Designing a minibinder against a phage head-tail adaptor

The target is a protein from an uncultured Caudovirales phage, annotated as a bacteriophage SPP1 head-tail adaptor; the sequence may cover just one domain. Its site combines a threonine-rich loop, a helix with the loop that follows it, and the N-terminus. All structures and outcomes here are computed predictions, and no binding has been measured.

Target sequence: MKATTPTNGVAIQPIVYPLNEGTATRMTVLVLNFETTATTCTTYWQLLTEDGKQLSQGNYTLTEEEFLTWGTDNNVVNEYVADAIGVVII

Starting binder, 91 residues: QSIKEMLAEIVEELIDVFKNNPGEKASFYEEPYKLRRKRVEEVIKDKSKEKREKALEPFDEMFENMLENRGDPDIDSMGRRYARKIIHALQ

Folding the sequences together gives this model.
């Protein structure tokens, strides 16, 4: 299932990854499938260079409050993930 | 069959209507919506008036959002998020 983020993720304040020889400037978020009776959901996030090289990845499970209040604006999911992993969306 | 499971089933049926008929006019979905709304009302009829109203609000919002975004490949995710809101309102 494709992420609910804009094409090629959202722009973030750059994070330098000297060991991986890159600078993360994009974040993608994919909402993983969940059951109809679920009380939350899990996302898969990536931090990418501008040309799409993956420098970091992980999962974030929305809090029940985040999941409950997520309305029609899917971009709030990007904000939830950014806050959780310490990146700044610009 | 619990109220939670019955509501989940109703939501999945409405999701399926949208997934199986993505190119239809807005009016196509009105009868499927009305039938499911009536079933939701029956499922929750023993709840207080306040809880019934609070559960129906997200159900109606779900329909409007599905209608606005018909053809979206993630319409099932959308419906399931609203299922959580509907069930929560009854707690």
């Amino acid at each position: 299932m494709k992420a609910t983020t804009p094409t090629n993720g959202v722009a973030i304040q750059p994070i330098v990854y000297p060991l991986n020889e890159g600078t993360a400037t994009r974040m993608t978020v994919l909402v993983l499938n969940f059951e109809t009776t679920a009380t939350t959901c899990t996302t898969y996030w990536q931090l990418l260079t501008e040309d799409g090289k993956q420098l970091s990845q992980g999962n974030y499970t929305l809090t029940e409050e985040e999941f409950l209040t997520w309305g029609t604006d899917n971009n709030v999911v990007n904000e939830y993930v950014a806050d959780a992993i310490g990146v700044v969306i610009i | 069959q619990s109220i939670k499971e019955m509501l989940a089933e109703i939501v999945e049926e409405l999701i399926d209507v949208f997934k199986n008929n993505p190119g239809e006019k807005a009016s196509f979905y009105e009868e499927p919506y009305k039938l499911r709304r009536k079933r939701v009302e029956e499922v929750i009829k023993d709840k207080s008036k306040e809880k019934r109203e609070k559960a129906l609000e997200p159900f109606d919002e779900m329909f409007e959002n599905m209608l606005e975004n018909r053809g979206d490949p993630d319409i099932d995710s959308m419906g399931r998020r609203y299922a959580r809101k509907i069930i929560h309102a009854l707690q």

The binder faces the target mainly with its first and fourth helices. Every change is made in the binder, and each mutant is built on, and compared with, the best design so far.

The first mutant is Arg81Ile + Arg84Leu, in helix 4. Arg81 lies against target Phe34, Phe67 and Trp70 and hydrogen-bonds to the backbone of Trp70 and Gly71, while Arg84 touches target Thr39 and Phe67. The result is a large predicted loss, with no reliable placement of the binder. Aliphatic side chains may suit aromatic neighbours, but they cannot replace arginine's hydrogen bonds.

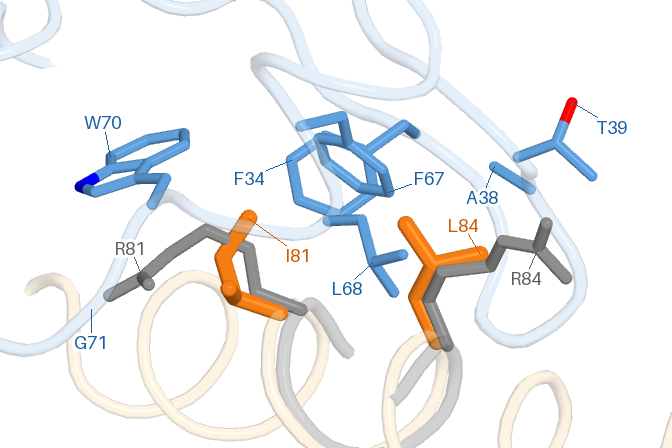
Arg81Ile + Arg84Leu overlaid on the earlier pose near target Phe34, Phe67 and Trp70, with old side chains gray, new ones orange and target residues blue. Dashes in these pictures mark polar contacts in a single prediction; the text goes by what most predictions agree on, which may be fewer bonds.

Ser77Glu + Arg84Gly alters the same helix, where Ser77 touches target Phe34 and Arg84 meets Thr39 and Phe67. A loss is predicted, and the docking is again uncertain. Either a charge beside a phenyl ring or a helix-weakening glycine could be responsible.

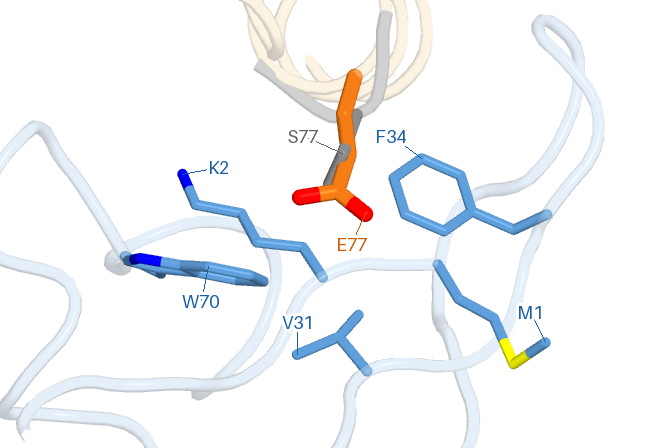
Ser77Glu near target Met1, Val31 and Phe34.

Glu12Asp + Ser77Tyr shortens a helix 1 acid that hydrogen-bonds to target Thr36 and enlarges the serine beside target Phe34. This brings a large predicted gain and becomes the best design so far. Asp12 keeps the bond, and Tyr77 reaches target Met1, Val31 and Asn33. At target Thr36, binder Ala83 gains a contact and Arg80 loses a hydrogen bond. The ring plausibly covers surface that serine leaves bare, though neither change is tested alone.

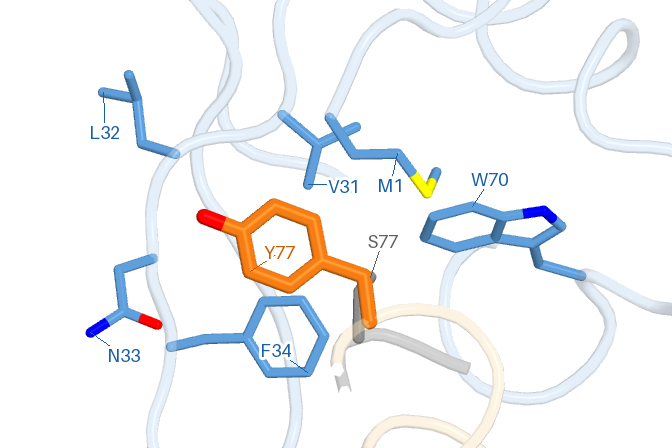
Ser77Tyr among target Met1, Val31, Asn33 and Phe34.

Asp72Ser changes a loop residue with no lasting target contact. The prediction is essentially unchanged, and Asp72 stays. Serine also remains clear of the target, although binder Lys85 now leans on target Leu68.

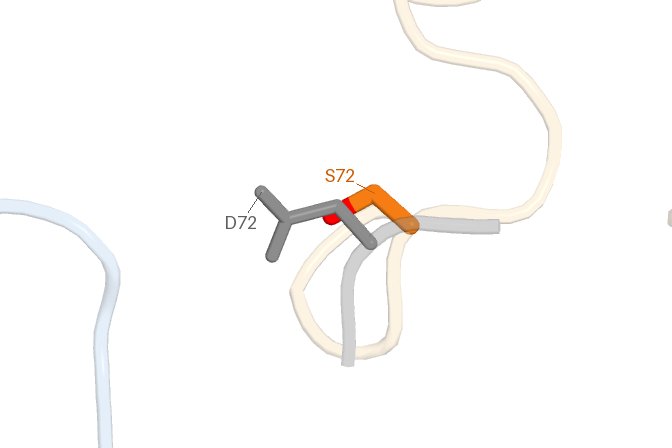
Asp72Ser, with no target residue near enough to draw.

Arg84Tyr replaces the arginine that rests on target Thr39 and Phe67. It yields a predicted gain and is carried forward. Tyr84 keeps both contacts, adds target Leu68 and hydrogen-bonds to Glu64, while binder Lys85 also settles against Leu68. Tyrosine seems to suit this mixed patch, offering a ring to the nonpolar side chains and a hydroxyl to the acid.

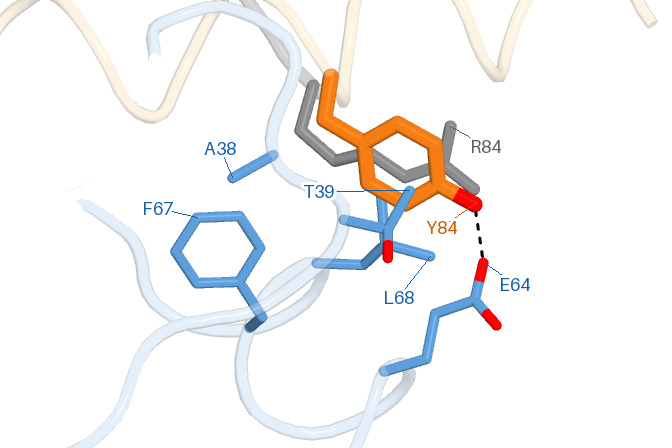
Arg84Tyr beside target Thr39, Glu64, Phe67 and Leu68.

In Ala8His + Lys85Ser, the alanine touches target Thr36, and the lysine lies on target Leu68 and bonds to its backbone. The pair gives a predicted loss. His8 reaches target Thr36 and Thr37, but Ser85 only grazes Leu68. Binder Glu61 picks up target Thr72, while Lys4 leaves Thr37 and Arg81 loses its bond to Trp70. Serine is probably too short to replace lysine, and histidine may crowd helix 1.

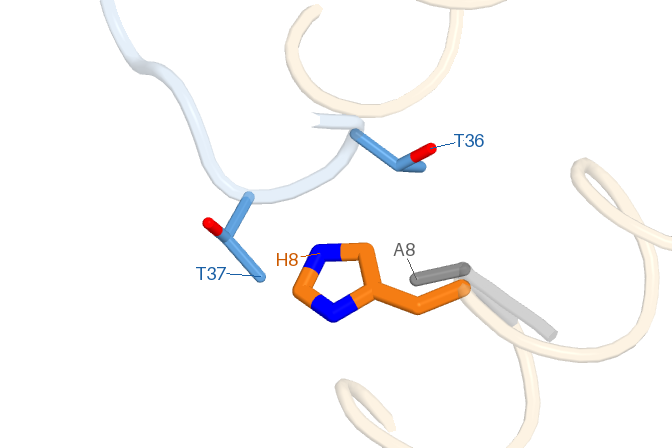
Ala8His next to target Thr36 and Thr37.

His88Tyr exchanges the ring that sits on target Leu68, near the end of helix 4. The predicted outcome is about even, so histidine remains. Tyrosine touches the same leucine and finds no new partner.

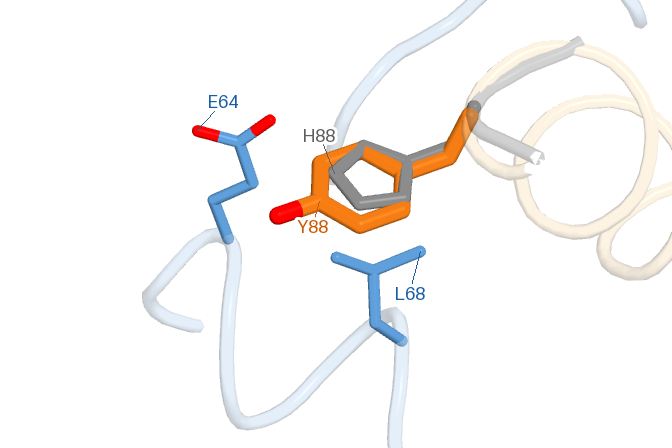
His88Tyr near target Glu64 and Leu68.

Lys25Ala + Asn65Tyr pairs a loop residue away from the interface with a helix 3 residue touching target Thr72. A gain is predicted, and both changes are kept. Tyr65 holds that contact and hydrogen-bonds to target Asn74, while binder Tyr77 adds target Leu32 and a bond to the Asn33 backbone. Ala25 makes no steady contact, so tyrosine's longer reach is the likelier explanation, though it is not isolated.

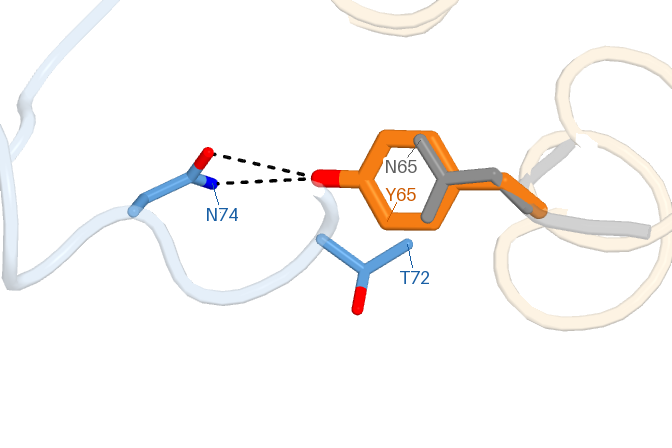
Asn65Tyr beside target Thr72 and Asn74.

Ile87Arg takes a helix 4 residue with no regular target partner. There is no appreciable predicted change, and isoleucine stays. Yet Arg87 touches target Thr37 and bonds to the backbone of Thr37 and Ala38. The cost of ordering and desolvating a flexible side chain may cancel what these bonds offer.

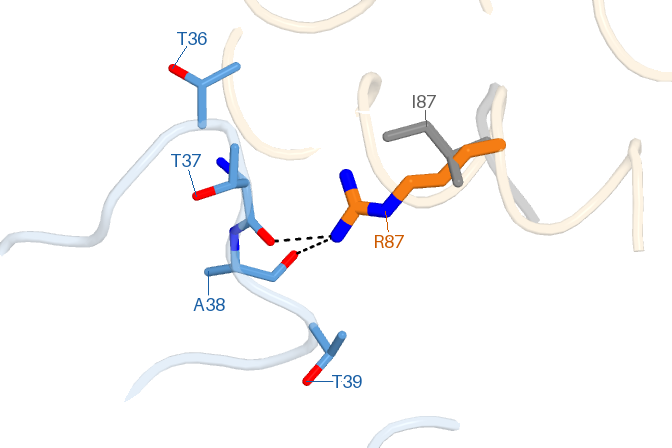
Ile87Arg near target Thr37 and Ala38.

Ala8Lys + Tyr77Glu replaces the alanine on target Thr36 and the tyrosine spanning target Met1 and Val31 through Phe34. The predicted loss is large, and no dependable pose emerges. Glutamate is presumably a poor cover for this largely nonpolar patch, and lysine may also be too bulky at position 8.

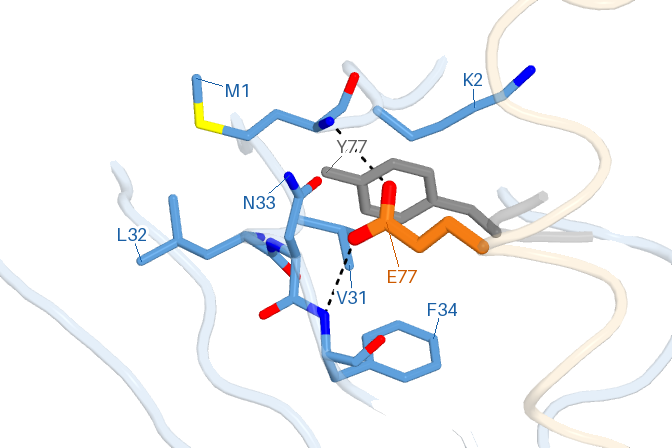
Tyr77Glu near target Met1, Val31, Leu32 and Phe34.

Ala83Pro changes a helix 4 residue resting on target Thr36, and it comes out as a predicted loss. Proline keeps that contact, but binder Tyr77 loses target Leu32 and Arg80 loses Glu35. Lacking a backbone NH, proline probably distorts the helix that carries them.

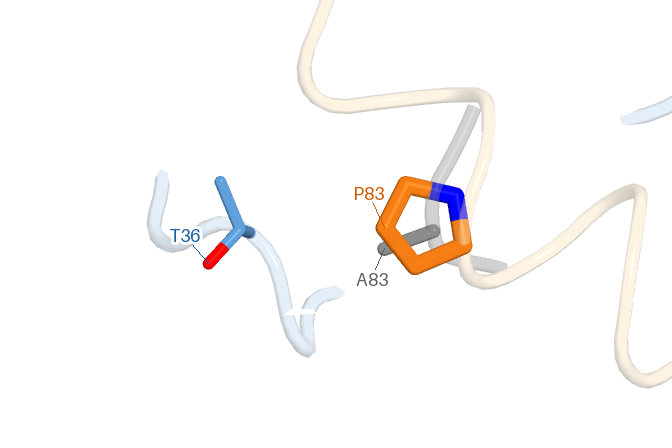
Ala83Pro beside target Thr36.

Asp12Met + Tyr84Ile replaces the residues hydrogen-bonded to target Thr36 and Glu64, respectively. A large predicted loss follows. Met12 hardly meets Thr36, and Ile84 shifts to target Phe34, Thr36 and Ala38, retaining only Phe67. Binder Lys4 and Val11 disengage, while Asp72 forms a salt bridge with target Lys2. The binder seems to slip without those two polar anchors.

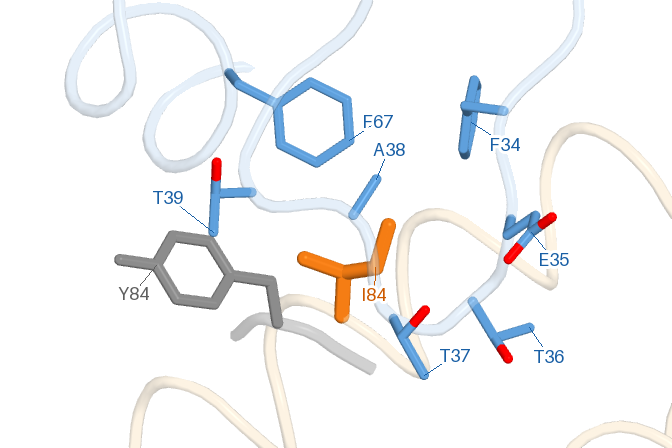
Tyr84Ile near target Phe34, Thr36, Ala38 and Phe67.

Asp46Gly alters a loop residue that stays off the target. It registers a predicted loss. Glycine makes no contact either, but binder Asp72, Asp74 and Tyr77 engage target Lys2, giving up Asp74's contact with Met1 and Tyr77's bond to Asn33. The contacts do not explain how so remote a change acts.

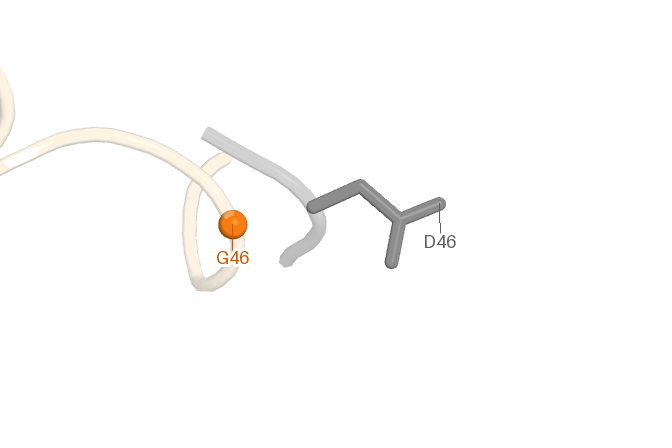
Asp46Gly, with no target residue within drawing range.

In Asp12Ser + Arg80Met, the aspartate bonds to target Thr36. The arginine runs along target Phe34 to Thr36, bonding to Asn33 and the Phe34 backbone. Together the changes produce a large predicted loss. Ser12 has no stable contact, Met80 keeps only Thr36, and binder Lys4, Ala8 and Val11 let go. Both sets of hydrogen bonds probably help hold this target loop.

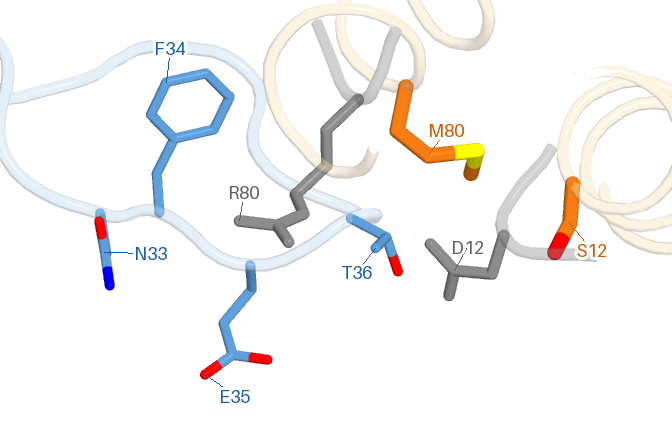
Asp12Ser + Arg80Met along target Asn33 to Thr36.

Ala8Leu + Asp12Trp enlarges two helix 1 residues that meet target Thr36. Here the predicted loss is large, and the binder cannot be placed with confidence. There may be too little room around the threonine, and the aspartate's hydrogen bond is also sacrificed.

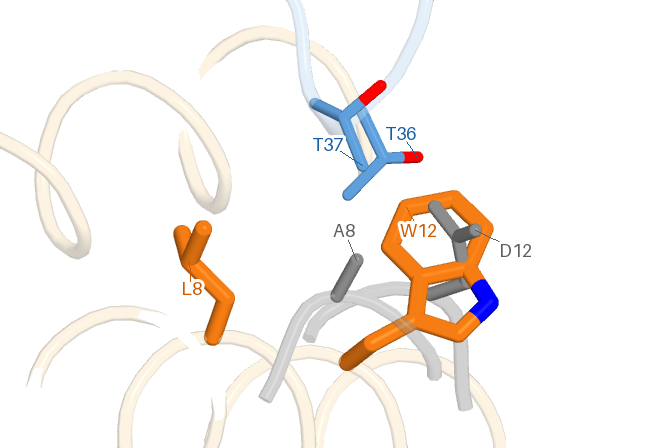
Ala8Leu + Asp12Trp near target Thr36 and Thr37.

Asp12Glu + Arg81Ala restores the original acid at target Thr36 and trims the arginine lying on target Phe34, Phe67 and Trp70. This amounts to a large predicted loss. Glu12 still bonds to Thr36, but Ala81 only touches Trp70, and binder Arg80 and Lys85 each lose a bond to the target backbone. Removing Arg81 is the likelier cause, although glutamate may contribute.

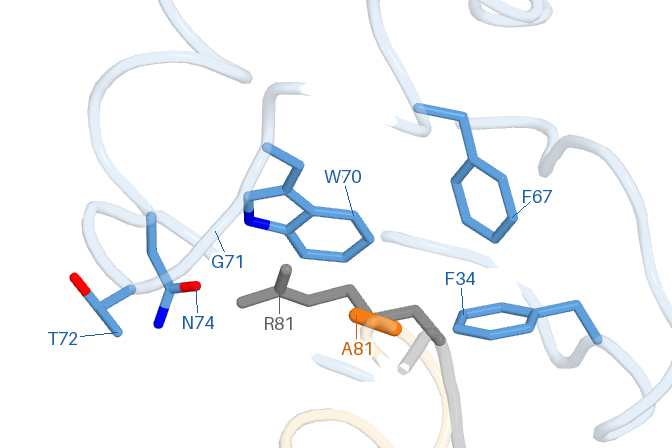
Arg81Ala near target Phe34, Phe67, Trp70 and Gly71.

His88Tyr returns, again at target Leu68, now in the design carrying Ala25 and Tyr65. This time a loss is predicted. Tyr88 keeps the leucine contact, but binder Tyr77 loses target Leu32 and its bond to Asn33. The local contacts give no reason, but the comparison suggests that a change's effect can depend on its background.

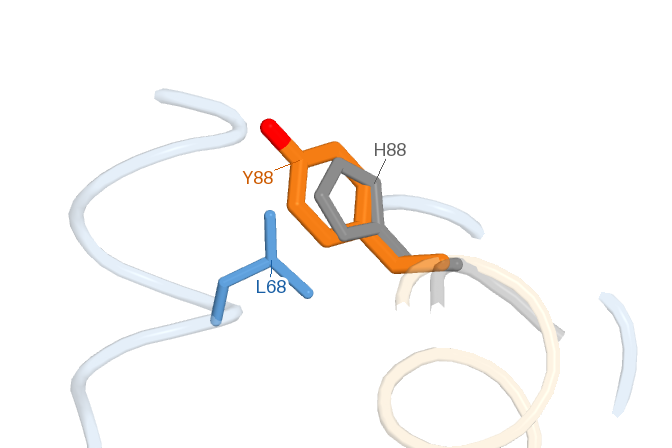
His88Tyr against target Leu68.

Asp12Pro + Arg80Met replaces the aspartate bonded to target Thr36 and the arginine bonded to target Asn33 and Phe34. The outcome is a large predicted loss. Pro12 merely brushes Thr36, Met80 touches nothing else, and binder Tyr77 loses its bond to Asn33. Neither new side chain can restore the hydrogen bonds, and proline may also bend helix 1.

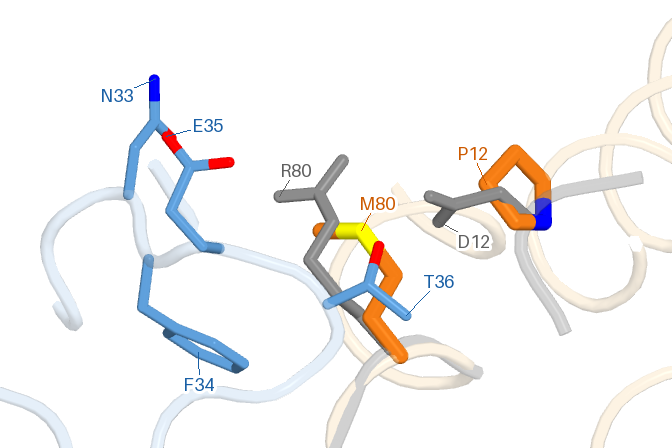
Asp12Pro + Arg80Met along target Asn33 to Thr36.

Tyr77Ile + Tyr84Gln replaces the rings covering the target's Val31 and Leu68 patches. It leads to a predicted loss. Ile77 touches only target Phe34, and Gln84 keeps target Thr39 and Phe67 but misses Leu68 and Glu64. Binder Met78 gains target Trp70, which apparently does not make up for the reduced coverage.

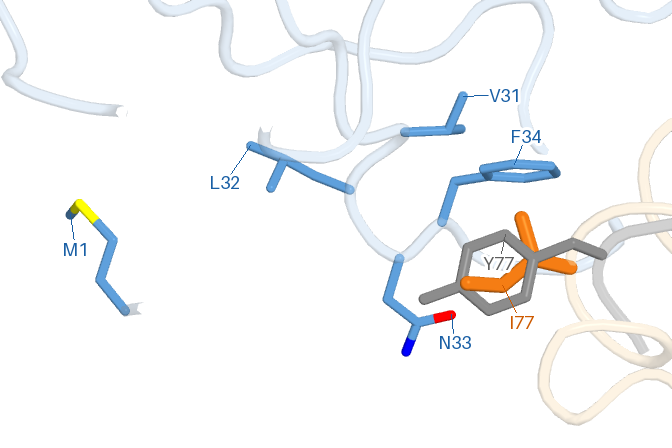
Tyr77Ile near target Met1, Val31, Asn33 and Phe34.

The best design overall is the one that emerged from Lys25Ala + Asn65Tyr, carrying Glu12Asp + Lys25Ala + Asn65Tyr + Ser77Tyr + Arg84Tyr. It shows a large predicted gain over the start, with a confidently modelled interface.

Final sequence: QSIKEMLAEIVDELIDVFKNNPGEAASFYEEPYKLRRKRVEEVIKDKSKEKREKALEPFDEMFEYMLENRGDPDIDYMGRRYAYKIIHALQ

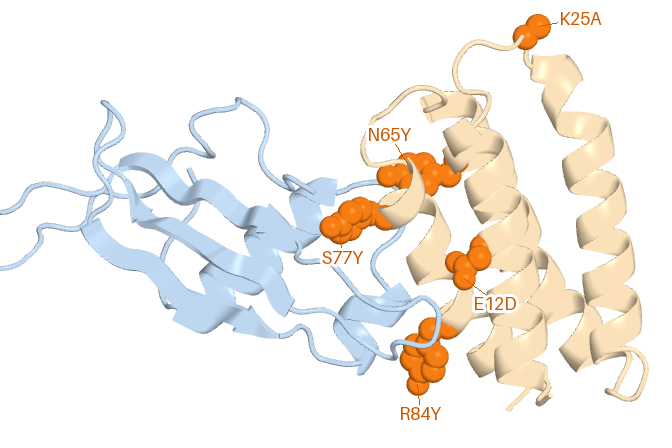
The final complex, with the target pale blue, the binder pale orange and changed side chains as orange spheres.

The predictions favor a binder whose fourth helix carries most of the interface. Tyr77 covers target Met1 and Val31 through Phe34, and Tyr84 lies on target Phe67 and Leu68 while bonding to Glu64. Arg80, Arg81 and Lys85 supply long side chains that donate hydrogen bonds to the target backbone. Around target Thr36, the favored arrangement is an acid at binder position 12 and small residues at 8 and 83, while Tyr65 extends the edge to target Asn74. Of these choices, Tyr84 has the most direct support, since most others were varied in pairs.

The same predictions argue against glutamate at 77, short or nonpolar replacements for Arg80 and Arg81, bulk at 8 and 12, proline within the contacting helices, and glycine at loop position 46.